Researcher: An arginine on a loop of the target, a bacterial PPC domain-containing protein, meets both the opening loop and the first helix of a 67-residue minibinder.

The target sequence is: MLAIPAANGIECYMISFRRGELIIEELRKFLKEKNIDAGVFTSGIGSFDICNLHAITSTGLPPVDKYYNLEGPVEVGSLGGSVAGGEPHIHVVVSDPPNDKVYVGHLEPGSRCCYRVEVGLIAFKGVKTTRVTDERTGLIDIVEA

The starting binder is: SRSPFGDESDEELASNFRANLRNLREQLSKYGPDDEDPAHYYAKKNLRSKIADTQKKLAGSEARIAQ

This is the structural model for those sequences.
Amino acid sequence: MLAIPAANGIECYMISFRRGELIIEELRKFLKEKNIDAGVFTSGIGSFDICNLHAITSTGLPPVDKYYNLEGPVEVGSLGGSVAGGEPHIHVVVSDPPNDKVYVGHLEPGSRCCYRVEVGLIAFKGVKTTRVTDERTGLIDIVEA
Amino acid sequence: SRSPFGDESDEELASNFRANLRNLREQLSKYGPDDEDPAHYYAKKNLRSKIADTQKKLAGSEARIAQ
């Protein structure tokens, strides 16, 4: 287990997306603009009209991933994750009400705000992190830089 | 000593990467060759990116096996 302290303080943001904004792409732009390397996303809610996500379907190394493209009304019950190396890593719990289904997984680029998406960000000031990819397995871990 | 990421053999990893490639290509194939729907642009791009990454990892495993 690795634990990284926020020893140099935090900055908090309330982030609100407008209809048509791409979630991952706008977050990447914001994180780069503010030079935010490390942090956590919390309490995200809203709606998508395009939701791209993937989830594991096996427990091997690496797992088999299934990619979903959900089009139409998607309710966002949970949107949260972390920032490491300035890159957002976000999971969602979403529903597809016309089909009475719930999906959980890693939020992918191209996911688009329908009416509103709102999420908190707690940025760790002065914390440098990175994601280390094991070149043999493709697994990724967060480390202090 | 154990790797912090696991201790699977390169042969086992290569087998898993091949299975993943078959699965990802099957998922991509649900979008027909004439699919021009702009709502599918990122879905296809995300799959293609994962396929390319998985091909790179497979090539690495295969190179290590050959050594």

How do they fit together?

Modeller: Every structure and binding outcome here comes from prediction, with nothing measured. That arginine is target R136, which forms a salt bridge with binder D10. The binder's first helix follows the target from L61 to Y67, while its second reaches target L22, E71, P109 and G138.

Researcher: Is the binder improved by F5->K in the first round?

Modeller: It appears not; predicted binding is about the same. In the binder's opening loop, F5 rests against target D134, L139 and D141. Lysine exchanges that packing for a salt bridge with D134, plausibly an even trade. The starting design remains the current lead.

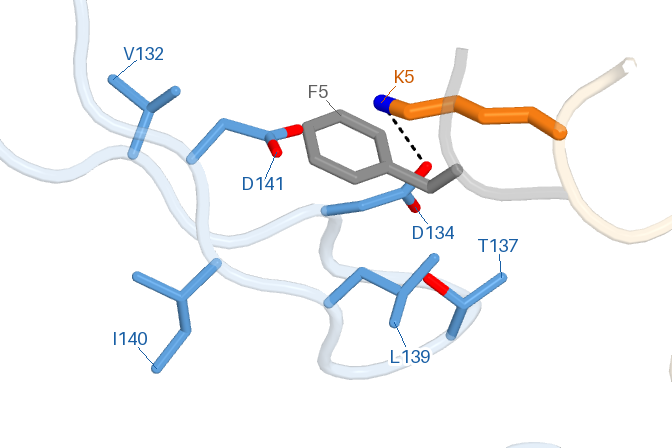
F5->K near target D134, L139 and D141, with the old side chain gray, the new one orange and target residues blue. These views use one predicted model apiece and draw its polar contacts as dashes; the text counts only contacts that most of the models share.

Researcher: After the D10->Q mutation, does binding go down?

Modeller: No, it is predicted to stay level. This first-helix position gives up its salt bridge with target R136, and glutamine only grazes target E135. The binder's opening loop also sheds some contacts. The salt bridge seems dispensable here, but the mutation is not kept.

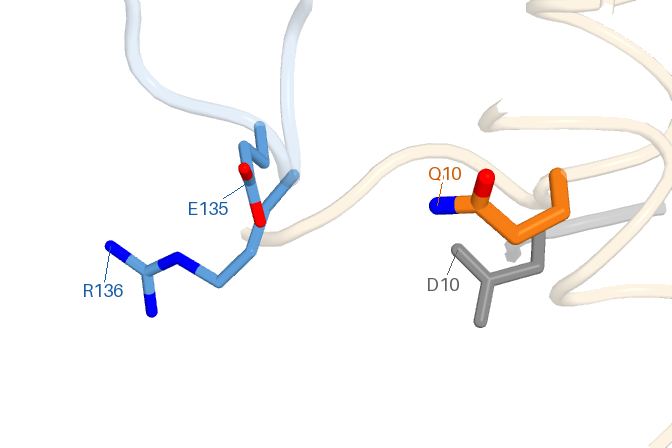
D10->Q beside target E135 and R136.

Researcher: Give a verdict on N16->G: tighter, looser or the same?

Modeller: The same, as modelled. On the first helix, N16 lies against target L61 and hydrogen-bonds to its backbone, whereas glycine just brushes target P62. The contacts do not explain why that loss costs so little. The current lead is unchanged.

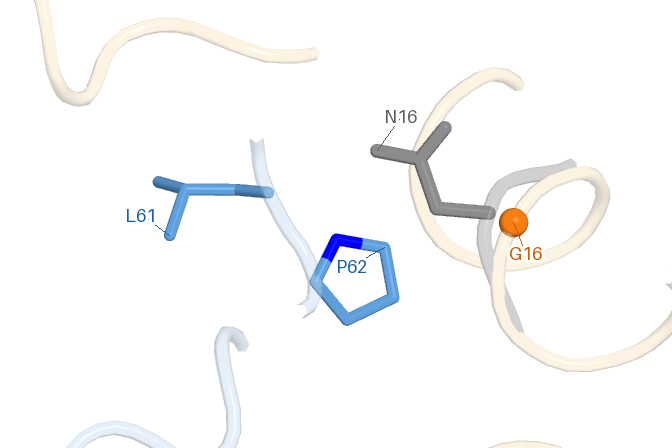
N16->G beside target L61 and P62.

Researcher: Does the K57->F variant hold the target more tightly?

Modeller: Seemingly yes, by prediction. On the second helix, K57 meets only target G138, while phenylalanine spreads across T133, E135 and G138. A broad, rigid ring probably covers this patch better than a flexible charged chain. Although binder L13 and N16 lose their packing against target L61, this becomes the current lead.

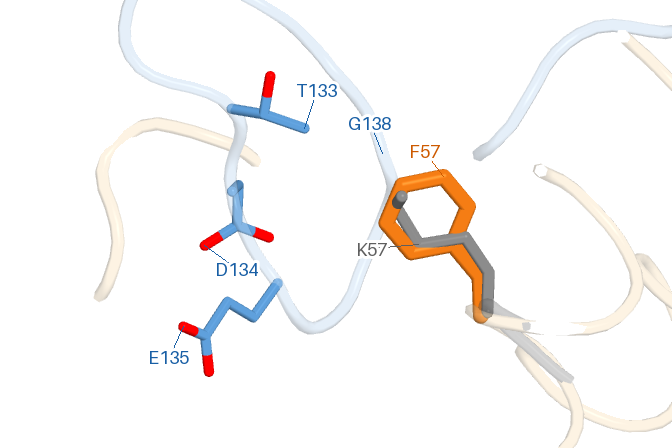
K57->F with target T133, E135 and G138.

Researcher: Weaker or stronger: the current lead with E8->A?

Modeller: Stronger in the prediction. Both residues at this binder loop position touch target L61 and make a backbone hydrogen bond to target R136, so the direct contacts do not explain it. Elsewhere, binder L13 and N16 regain their packing with L61 and binder P4 meets target D141, though binder Q27 loses its bonds to the target backbone. A small, uncharged side chain may let the loop settle beside the leucine. The mutation is carried forward with F57.

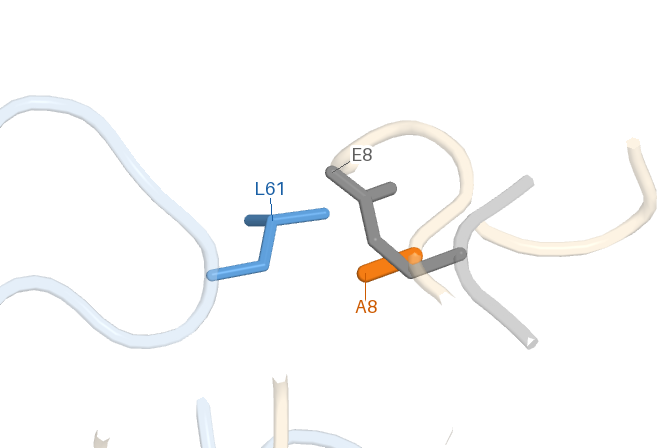
E8->A next to target L61.

Researcher: Is the binder improved by N20->D?

Modeller: It appears not; computed binding worsens. From the first helix, N20 hydrogen-bonds to the backbone of target P63 and D65. Aspartate keeps the D65 bond and adds one to target Y67, but loses P63 and brings a negative charge near D65. Repulsion and the loss of the amide's hydrogen-bond donor are likely costs. N20 stays.

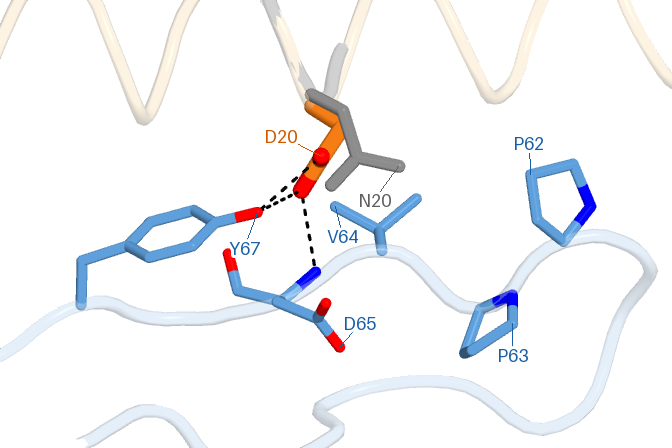
N20->D among target P63, V64, D65 and Y67.

Researcher: Does binding drop after N16->Q?

Modeller: Yes, it is predicted to drop. In the current lead, N16 hydrogen-bonds to the backbone of target L61 and P62 and nestles against both and V64. Glutamine retains only packing with P62. Its extra carbon probably pushes the amide out of position, and the mutation is set aside.

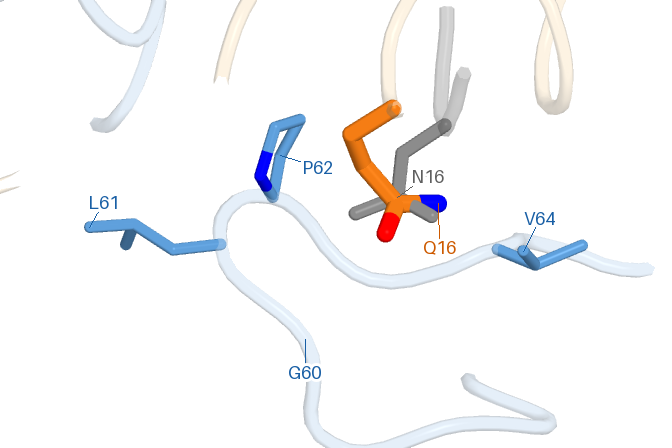
N16->Q by target L61, P62 and V64.

Researcher: Your verdict on D10->R: tighter, looser or the same?

Modeller: Far looser, as modelled. The salt bridge with target R136 disappears, the new arginine finds no lasting partner, and binder P4 and F5 lose packing. Since neutral glutamine is tolerated in the earlier round, the likely problem is a bulky positive residue facing R136. D10 stays.

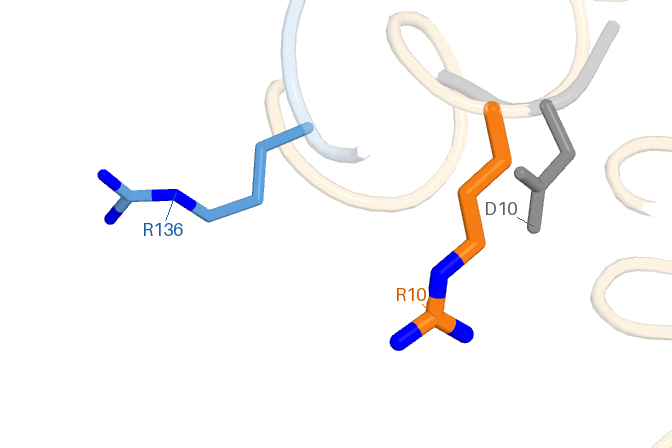
D10->R with target R136.

Researcher: Does the N20->G variant grip more tightly?

Modeller: Seemingly not; its predicted grip loosens. Glycine gives up the bonds to the backbone of target P63 and D65, and binder N16 also loses hold of target P62 and V64. Together with the aspartate result, this suggests that the site favors a neutral amide. The current lead stands.

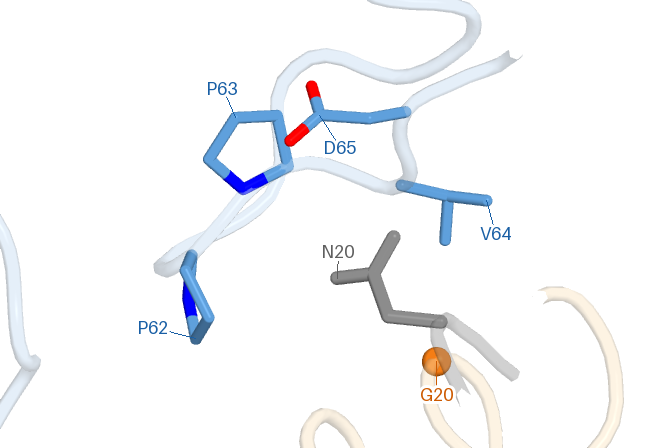
N20->G along target P62, P63, V64 and D65.

Researcher: Weaker or stronger with Y31->F?

Modeller: Weaker, by prediction. Y31, in the loop between the binder's helices, leans on target N69 and hydrogen-bonds to it. Phenylalanine lacks the hydroxyl and hardly reaches N69, so that polar group probably holds the ring in place. Tyrosine is retained.

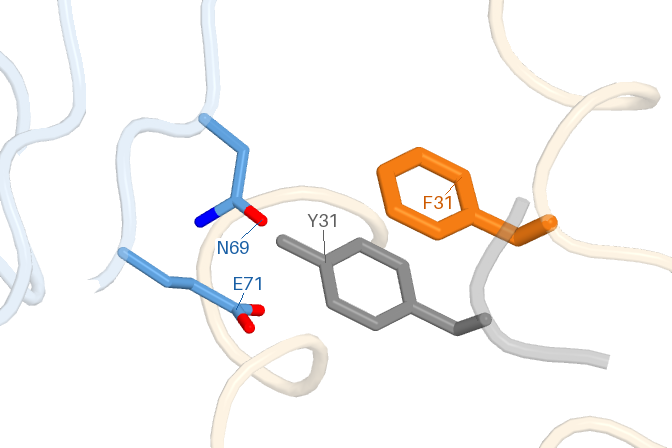
Y31->F near target N69 and E71.

Researcher: Does A8->I improve the binder?

Modeller: It appears not; modelled binding worsens. Isoleucine preserves the contact with target L61 and the backbone bond to target R136, but binder P4 and F5 come away from target D141, and F5 from target I140. Alanine outperforms both glutamate and isoleucine, which suggests that this loop sits best with a small residue here. A8 stays.

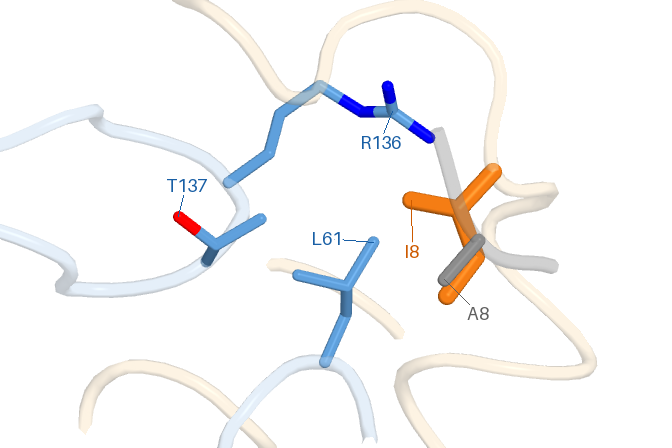
A8->I with target L61, R136 and T137.

Researcher: After P38->L, does binding go down?

Modeller: No, predicted binding goes up instead. P38, at the start of the second helix, has no consistent contact with the target, whereas leucine reaches target L22. Binder D37 also gains a salt bridge with target R112, and binder Y42 meets target E25. The new hydrophobic contact probably helps, and removing proline may let this end adjust. This is now the current lead.

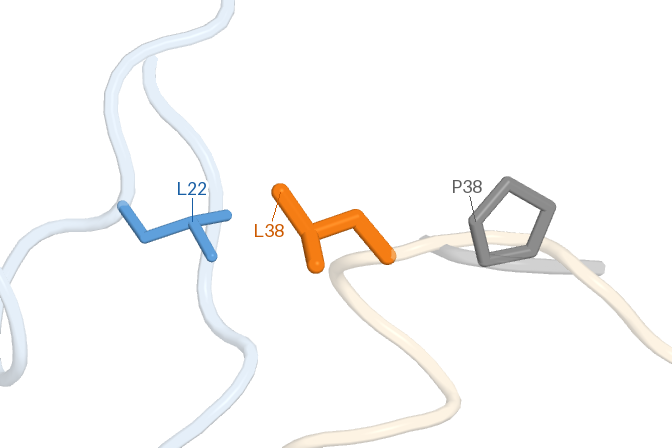
P38->L beside target L22, with the old binder laid onto the new pose.

Researcher: Weaker or stronger with N16->F, or the same?

Modeller: Far weaker in the prediction. The ring still touches target L61 and P62, but cannot supply asparagine's hydrogen bonds to their backbone, and binder L13 slips off L61. Glycine is tolerated in the starting design while glutamine and phenylalanine both hurt later, so excess size may matter more than lost bonds alone. N16 stays.

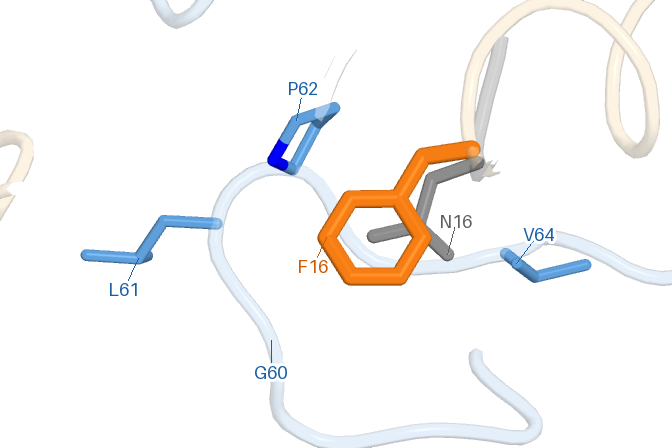
N16->F by target L61, P62 and V64.

Researcher: Does the S3->H variant hold on more tightly?

Modeller: Seemingly not; its computed grip stays similar. In the opening loop, S3 only skims target D134. Histidine hydrogen-bonds to target D134 and R136 and lies against the arginine. Ordering a flexible chain end may cost what those bonds provide. It is not carried forward.

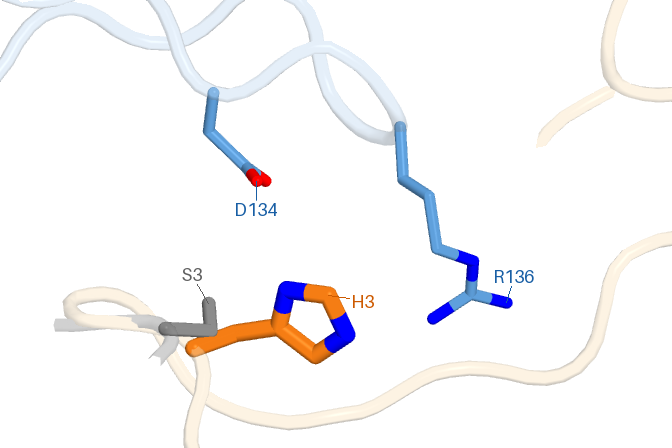
S3->H with target D134 and R136.

Researcher: Weaker or stronger: the binder with S9->P?

Modeller: Neither, as predicted. Serine and proline alike make only glancing contact with target R136 from just before the first helix, so there seems little to gain or lose. The current lead is unchanged.

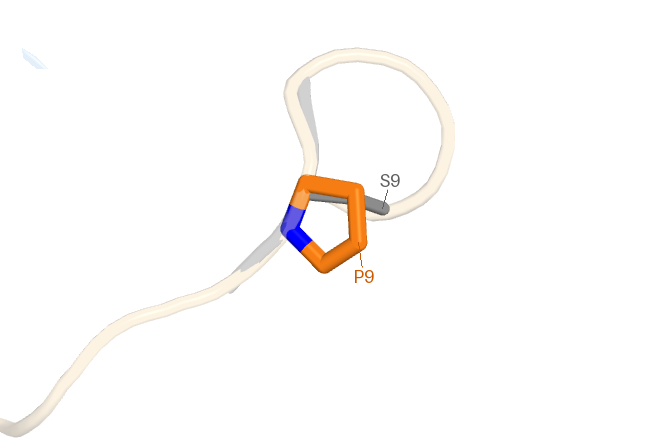
S9->P, with no target residue close enough to be drawn.

Researcher: Is the binder improved by Q27->L?

Modeller: It appears not; expected binding hardly changes. In the current lead, Q27 on the first helix rests against target Y67, and leucine does likewise. A more hydrophobic side chain apparently adds nothing there, so Q27 stays.

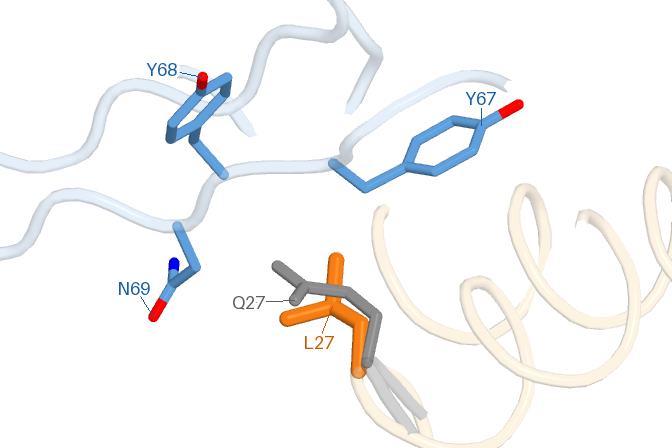
Q27->L near target Y67, Y68 and N69.

Researcher: Does binding fall after Q27->E?

Modeller: No, it stays level in the prediction. Glutamate also lies against target Y67. Amide, hydrophobic and acidic side chains fare alike, perhaps because each offers the ring a similar stretch of carbon chain. The mutation is not kept.

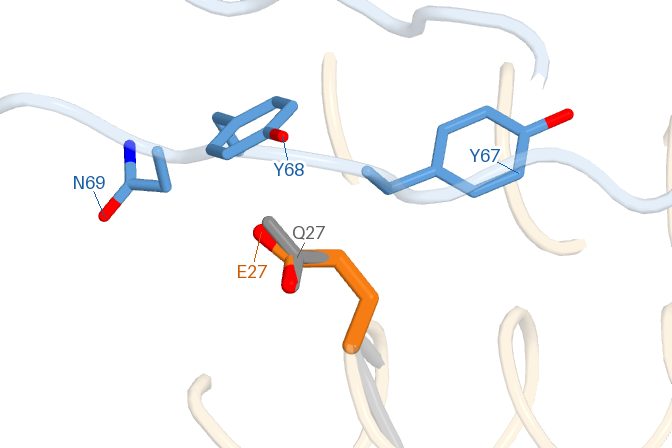
Q27->E near target Y67, Y68 and N69.

Researcher: Give a verdict on K50->P: tighter, looser or the same?

Modeller: Looser, as modelled. In the current lead, K50 on the second helix touches target Y67 and forms a salt bridge with target E108. Proline keeps only the Y67 contact, and the bridge from binder D37 to target R112 goes too. Proline also tends to distort a helix, so lost charge and backbone strain may both contribute. K50 stays.

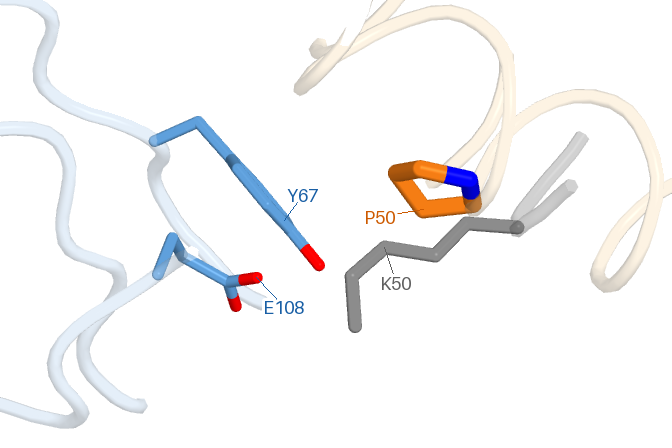
K50->P with target Y67 and E108.

Researcher: Which design ranks best overall?

Modeller: The one with E8->A + P38->L + K57->F, which is predicted to bind far better than the start and has a confidently modelled interface.

Its sequence is: SRSPFGDASDEELASNFRANLRNLREQLSKYGPDDEDLAHYYAKKNLRSKIADTQKFLAGSEARIAQ

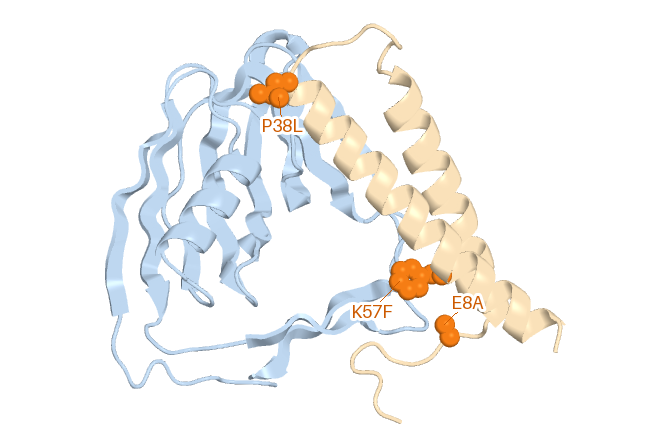
The final complex, with the target pale blue, the binder pale orange and the changed side chains A8, L38 and F57 as orange spheres.

Researcher: What does this target want from a binder?

Modeller: The predictions favor hydrogen bonds to the target's backbone at the center, with hydrophobic packing on either side. Binder N16 and N20 engage the target backbone between L61 and D65, where short, neutral amides seem to fit. On the binder's second helix, leucine at 38 suits target L22, and phenylalanine at 57 suits the patch at target T133, E135 and G138.

They also favor a small residue at binder position 8 beside target L61, tyrosine at 31 for its hydroxyl's bond to target N69, and keeping lysine at 50 near target E108. Binder positions 3, 5, 9 and 27 tolerate the replacements tried, and added contacts alone do not ensure better predicted binding.

The things to avoid in the binder are arginine at 10 facing target R136, a negative charge or glycine at 20, larger side chains at 8 or 16, and proline within the helix at 50. Arginine at 10 and phenylalanine at 16 carry the heaviest predicted penalties.